Side-chain changes in a nanobody designed against a bacterial nuclease

The starting design was a 121-residue nanobody (VHH), modelled against a helix and a neighbouring strand of a bacterial putative pre-16S rRNA nuclease.

Target sequence: MKYLGIDFGLKNLGLAIATTPLVEPLGQKKYQTETEAINYLLRVIKEQKIDGLVFGLPEGRLSGTVKAFAAKLNSLTRLPIFFQDETLSTYEAKAKLIQAHASQKKRRQDHCIAATLILQDYLDSINYV

Starting nanobody: QVQLQESGGGLVQAGGSLRLSCAASRSISSDPALNWYRQPPGMQRELVATIDDDGYTDYADSVKGRFTISRDRARNTVYLQMNSLKPEDTGVYYCNAFFSEEGRRAWQNYWGQGTQVTVSS

Structure prediction before any mutation:
């Protein structure tokens, strides 16, 4: 099963992919509208032949927004949707990794990195081999 | 499999109020997304209001301040209180639950049949 990890932000998508136990960053997309984000993801899903979608699930108000977006994507693709809760330890690991990449400030890759952590945590939880 | 049944739709004059109910056939597992959507005549289905398991709510800009989503866990029911109704609020209103069943990891959408709301001028 080929998984796409998604870090969904209000203006940015970060993507990671796993065809093996090793998770790889795939890309990120700055977007202005929901339609733009959906169309981008539909293209990636088709091109990469994705079988399942893993979203990071933050706490608070953004949680409902992420769920609503994921519900729409499920309706359009019929692909299974999985959520990975962002724990305190996961949040701390994301922050440290983003800070480490900030010292190399040639490109903004923060959302790809977040997506990689999200997808890796999910695959570990299901013992993906 | 959970089933959702909407009720409370009908014909109302502009400025009026309606309360929609969505009864679930059983209790829904923890942390669902519960939503109201609407489909205006000749348009695509659009999100109107959402309530999560923690009680956070959010609304489409077009209904903010006029509509209120709420939940009665004991009755397995979600409500949409619609006040100050306008003709542009006319459409079919759908209840939606998005969650994973016990023993499953994948999340699925569940939809009601819809209830018609018509707002006359």
């Amino acid at each position: 099963m080929k998984y796409l990890g998604i870090d969904f932000g209000l203006k940015n998508l970060g993507l990671a992919i796993a065809t093996t136990p090793l998770v790889e960053p795939l890309g990120q997309k700055k977007y202005q509208t929901e339609t733009e984000a959906i169309n981008y993801l539909l293209r990636v899903i088709k091109e990469q032949k994705i079988d399942g979608l893993v979203f990071g699930l933050p706490e608070g108000r953004l949680s409902g927004t992420v769920k609503a977006f994921a519900a729409k994507l499920n309706s359009l693709t019929r692909l299974p949707i999985f959520f990975q809760d962002e724990t305190l330890s996961t949040y701390e690991a994301k922050a440290k990794l983003i800070q480490a990449h900030a010292s190399q400030k040639k490109r903004r890759q923060d959302h790809c990195i977040a997506a990689t952590l999200i997808l890796q945590d999910y695959l570990d939880s299901i013992n993906y081999v | 499999q959970v089933q959702l049944q909407e009720s409370g739709g009908g014909l109302v004059q502009a400025g009026g109020s309606l309360r929609l109910s969505c009864a679930a056939s059983r209790s829904i597992s923890s942390d669902p997304a519960l939503n109201w959507y609407r489909q205006p005549p000749g348009m695509q289905r659009e999100l109107v209001a959402t309530i999560d398991d923690d009680g956070y709510t959010d609304y489409a800009d077009s209904v903010k301040g006029r509509f209120t989503i709420s939940r009665d866990r004991a009755r397995n029911t979600v409500y949409l209180q619609m006040n100050s109704l306008k003709p542009e609020d006319t459409g079919v209103y759908y209840c939606n639950a998005f969650f994973s069943e016990e023993g499953r990891r994948a999340w699925q959408n569940y939809w009601g049949q819809g209830t018609q709301v018509t707002v006359s001028s």

Residues are numbered sequentially along each chain, not by an antibody convention. All structures and binding outcomes were predicted by computer, and none was measured in the laboratory.

The nanobody's third binding loop, CDR3, supplied most of the interface. Its F98 lay between the target's helix (K67, A70, A71) and strand (I81, F83), while its W107 formed a backbone-to-backbone hydrogen bond with I81. Binder R105 and A106 rested against target F82, and binder N109 met the helix. From the other loops, D31 formed a salt bridge with target K67, A33 touched the same lysine, and Y56 reached target G60. Each candidate was made from, and compared with, the best design so far, called the incumbent.

Candidate 1. The change was N to F at position 109, where asparagine had hydrogen-bonded to target N74, S75 and the backbone of A71. In the modelled complex, the candidate bound less favorably than the incumbent. It could not be placed reliably, perhaps because a phenyl ring is bulky and cannot make the amide's hydrogen bonds.

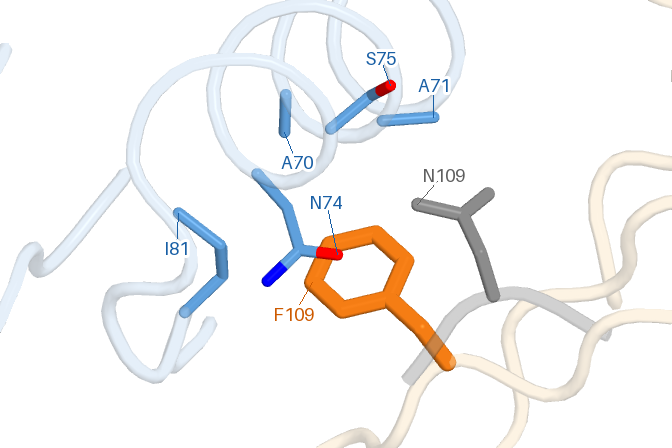
N to F at position 109 near target A71, N74 and S75, with the old side chain gray, the new one orange and target residues blue. The close-ups each come from a single predicted structure, whose polar contacts are dashed; a bond that most other predictions lack is treated as absent in the text.

Candidate 2. The same helix-bound asparagine was changed again, N to H at position 109. Against the incumbent, this candidate lost on predicted affinity. No dependable binding arrangement emerged. Histidine can form hydrogen bonds, so polarity alone seemed insufficient, and size or geometry probably mattered.

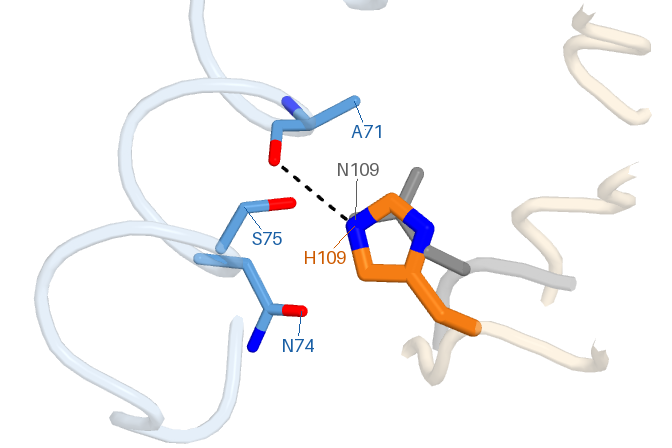
N to H at position 109, with target A71, N74 and S75.

Candidate 3. The change N to Y at position 109 put a phenol in place of the amide facing target A71, N74 and S75. Predicted binding moved downward. Placement was again uncertain, and the three results together suggested that this spot on the helix had little room for a ring.

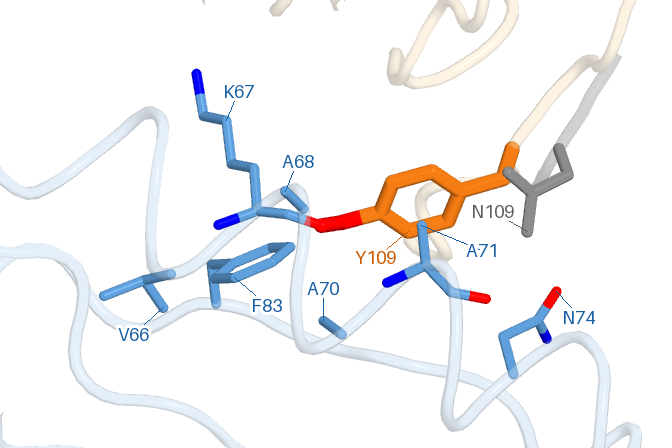
N to Y at position 109, with target residues including K67, A71 and N74.

Candidate 4. Two changes came together, A to H at position 33 and W to Y at position 107. Both old residues had touched target K67, and the tryptophan also met F83 and I81. The candidate was predicted to bind about as favorably as the incumbent, which was retained. H33 only grazed target G64 and A68, while Y107 kept the backbone bond and lay against I81 and F83. A smaller aromatic side chain apparently could preserve the strand pairing.

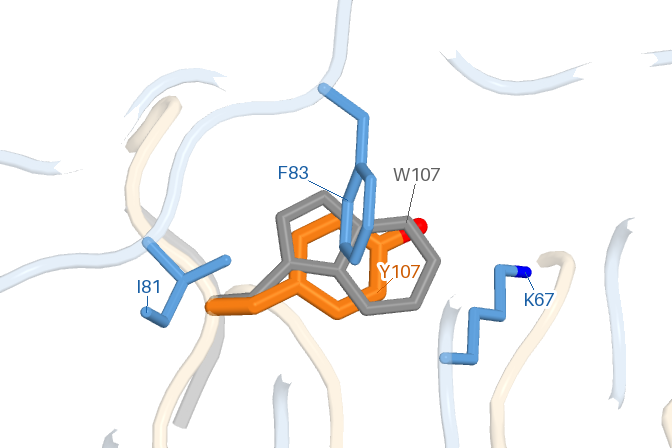
W to Y at position 107, with target K67, I81 and F83.

Candidate 5. This candidate combined F to V at position 98 with N to Q at position 109. The phenylalanine had bridged the target's helix and strand, and the asparagine had bonded to the helix. The pair lost to the incumbent on computed affinity and gave no trustworthy complex. Valine may have left a gap, or glutamine may have been too long, but the effects could not be separated.

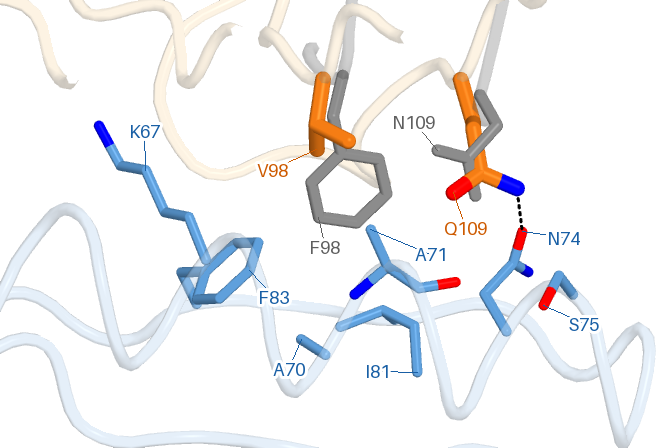
F to V at position 98 and N to Q at position 109, with target residues including A71, N74, I81 and F83.

Candidate 6. The change was R to Q at position 105, where arginine had touched target F82 and I126 and bonded to the backbone of S125. Predicted binding stayed about level, and the arginine was kept. Glutamine made only glancing contact with target I81 and F82, and binder N109 lost its bond to S75. However, binder R104 gained hydrogen bonds to target Q84, Y122 and S125, which may have compensated.

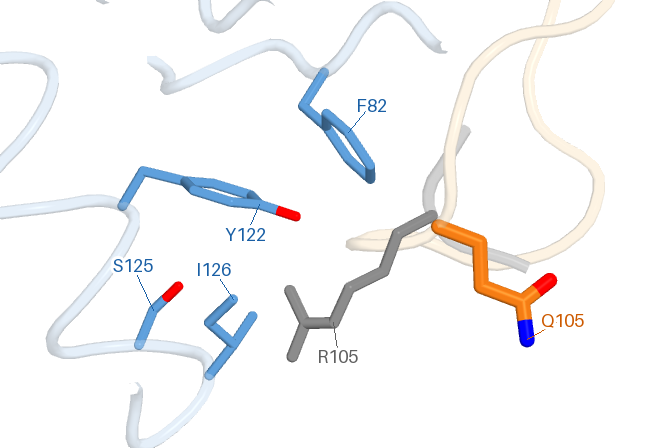
R to Q at position 105, with target F82, Y122, S125 and I126.

Candidate 7. The change A to Y at position 106 enlarged a side chain that had rested on target P80 and F82. Modelled binding was less favorable than the incumbent's. No reliable placement was found. A large ring here plausibly held the loop off the strand with which the adjacent W107 paired.

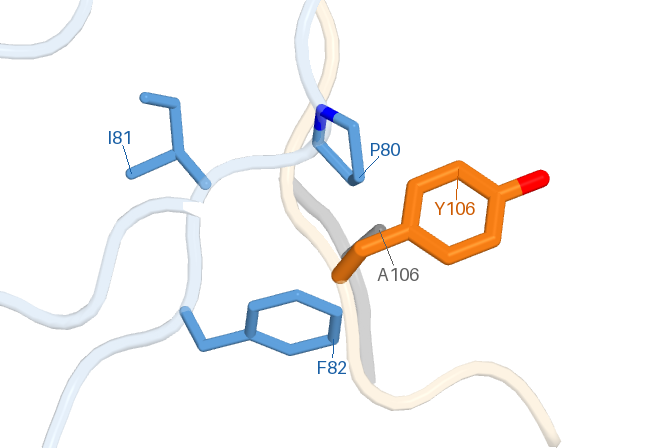
A to Y at position 106, with target P80, I81 and F82.

Candidate 8. In CDR2, D to Y at position 52 replaced an aspartate that had scarcely reached target G60. The candidate won on predicted affinity and became the incumbent. Y52 lay against target G64, where the absence of a side chain exposes the helix backbone. Binder F98 and N109 gained contacts with target N74, although A33 left K67. Exchanging a poorly engaged charge for neutral packing probably helped.

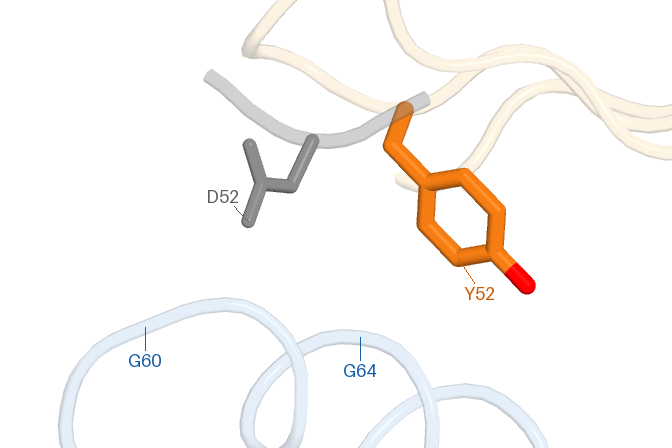
D to Y at position 52, with target G60 and G64.

Candidate 9. The change was Q to E at position 108, a CDR3 residue that had only brushed target N74. Predicted binding showed no clear movement, and the incumbent stood. Glutamate touched N74 just as lightly, suggesting a position too peripheral for the charge to matter.

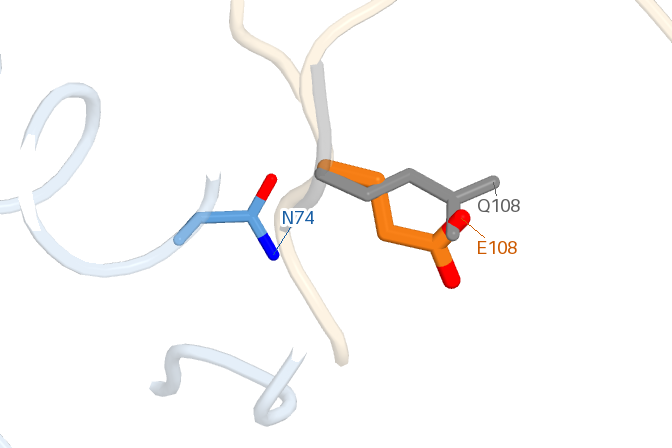
Q to E at position 108, with target N74.

Candidate 10. The changes were Y to D at position 52 and A to G at position 106, whose side chains had touched target G64 and F82, respectively. The candidate was predicted to bind far less favorably than the incumbent, and its placement was unresolved. Restoring aspartate presumably gave back the earlier gain. Yet only the glycine distinguished this sequence from the starting design, which had a defined interface, so lost methyl packing or a looser loop probably contributed too.

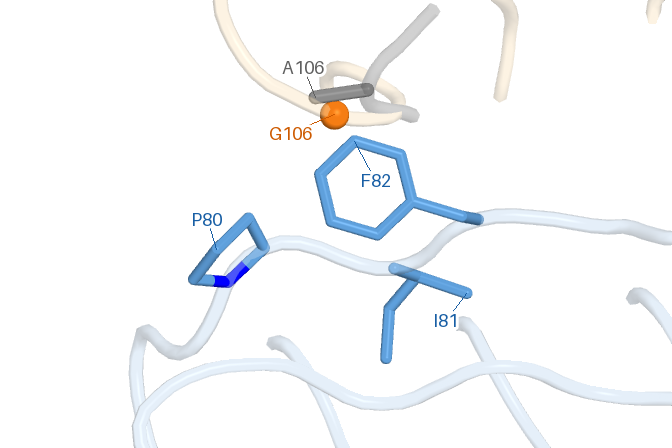
A to G at position 106, with target P80, I81 and F82.

Candidate 11. The change Y to E at position 56 replaced a CDR2 ring that by then leaned on target R61. The candidate roughly tied with the incumbent on predicted affinity and was not adopted. Glutamate found no lasting partner, despite the opposite charge of R61. The ring's contact with that loop had apparently been worth little.

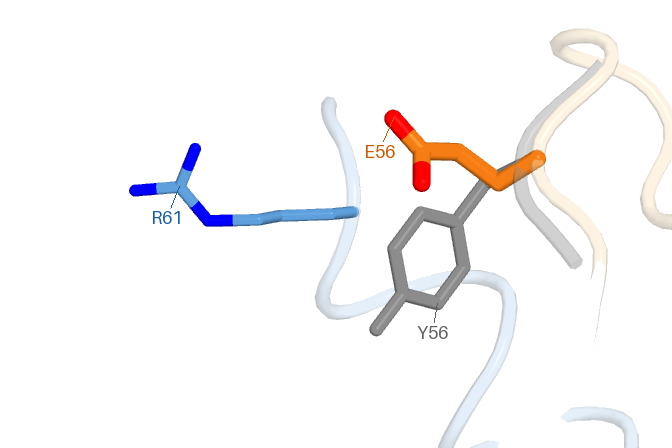
Y to E at position 56, with target R61.

Candidate 12. This candidate joined A to V at position 33 with N to T at position 109. The alanine had no persistent contact, while the asparagine bonded to target A71 and N74. Predicted binding moved upward, and both changes entered the incumbent. V33 reached target K67, and binder Y52 added contact with R61. T109 kept the hydrogen bonds to N74 and packed against A71 instead of bonding to it. Both small, branched side chains seemed to suit the helix, but neither could be credited alone.

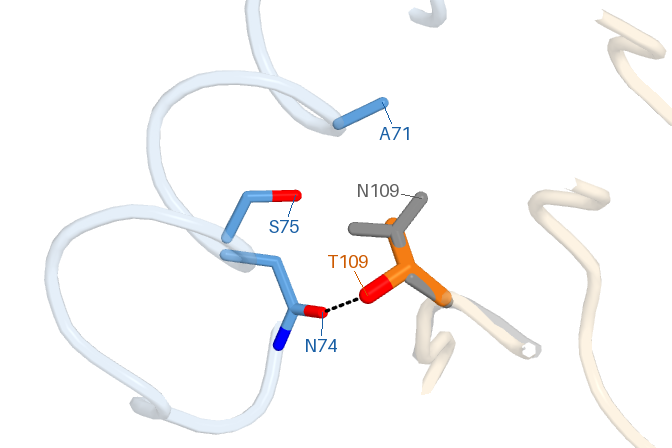
N to T at position 109, with target A71, N74 and S75.

Candidate 13. The change was T to F at position 109, where threonine had touched target A71 and bonded to N74. In the model, binding was far less favorable than the incumbent's. No credible complex formed, strengthening the inference that this position needed a compact hydrogen-bonding residue.

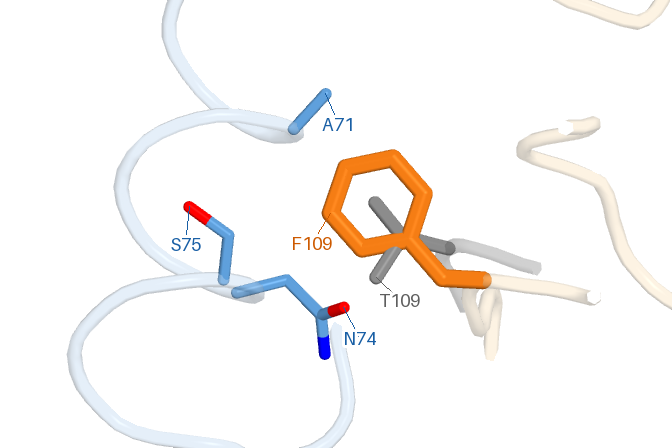
T to F at position 109, with target A71, N74 and S75.

Candidate 14. The change Y to S at position 52 removed a ring lying against target R61 and G64. The candidate won on computed affinity and became the incumbent. Serine still touched G64, while binder V33 added target A68 and A71, and framework L47 reached K72. Binder Y56 left R61 and lay along the helix, F98 lost contact with K67, and T109 with A71. Serine, uncharged like tyrosine but smaller, may have let the nanobody settle more broadly onto the helix.

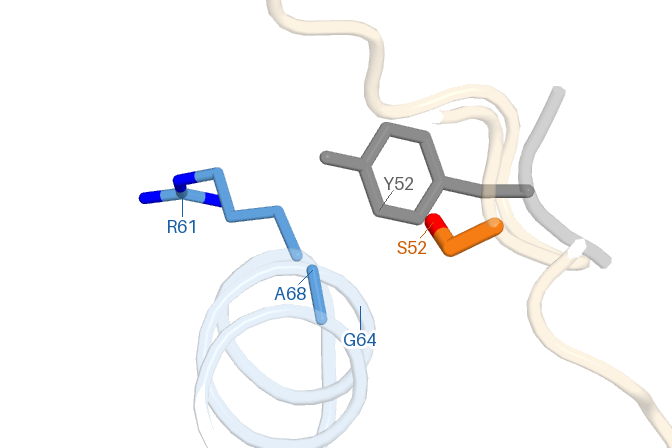
Y to S at position 52, with target R61, G64 and A68.

Candidate 15. The changes were S to K at position 52 and Y to F at position 56. Both old residues had touched target G64, and the tyrosine also covered T65 and A68. Predicted binding fell below the incumbent's. K52 still met G64 but lay near the like charge of target K67, and F56 only skimmed G64 and T65. Binder D54 lost its bond to the G64 backbone. Repulsion, poorer packing or both probably outweighed a regained salt bridge from binder D31 to K67 and the separation of binder D58 from the like-charged target E34.

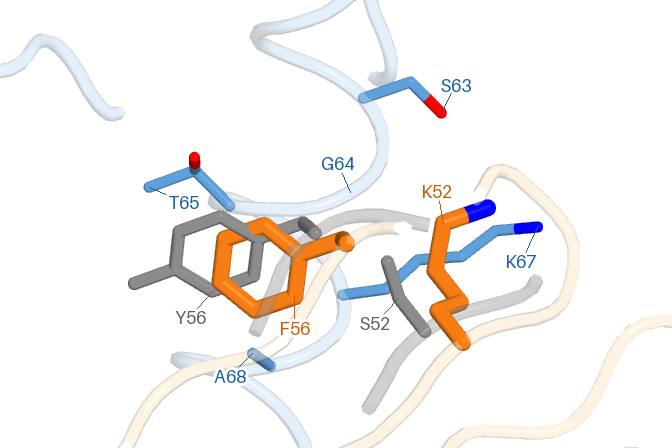
S to K at position 52 and Y to F at position 56, with target S63, G64, T65, K67 and A68.

Candidate 16. The change Q to E at position 108 was made in the newer incumbent, where glutamine still grazed target N74. The two designs were predicted to bind about equally well, and glutamine stayed. Glutamate's contact was just as faint, again consistent with a peripheral position.

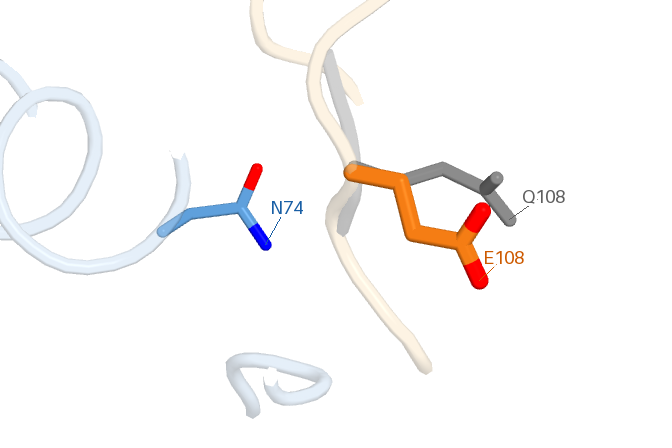
Q to E at position 108, with target N74.

The best design was candidate 14, which carried A to V at position 33, D to S at position 52 (by way of tyrosine) and N to T at position 109. Its predicted binding was far better than the starting design's, although confidence in the modelled interface was moderate.

Final nanobody: QVQLQESGGGLVQAGGSLRLSCAASRSISSDPVLNWYRQPPGMQRELVATISDDGYTDYADSVKGRFTISRDRARNTVYLQMNSLKPEDTGVYYCNAFFSEEGRRAWQTYWGQGTQVTVSS

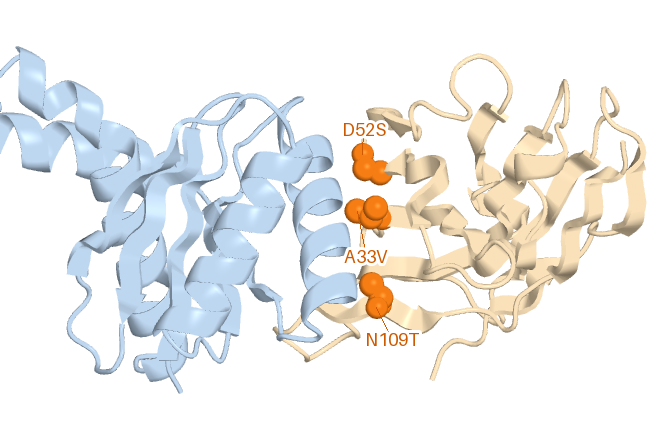
The final complex, with the target pale blue, the binder pale orange and side chains that differ from the start as orange spheres.

The predictions favored an aromatic centre, with binder F98 spanning the target's helix and strand and W107 pairing with the backbone of I81. Tyrosine appeared tolerable at 107. Around this centre they favored compact binder residues: alanine at 106 against target F82, threonine at 109 bonding to N74, valine at 33 on the helix and uncharged serine at 52 over G64. The preferred design also laid Y56 along the helix and made polar links from binder D54, Y37 and D58 to target G64, S75 and K72, respectively. Positions 105 and 108 tolerated the changes tried. The predictions disfavored rings at 109, tyrosine and probably glycine at 106, and aspartate at 52. They also cast doubt on lysine at 52 and valine at 98, though each was tried only alongside another change.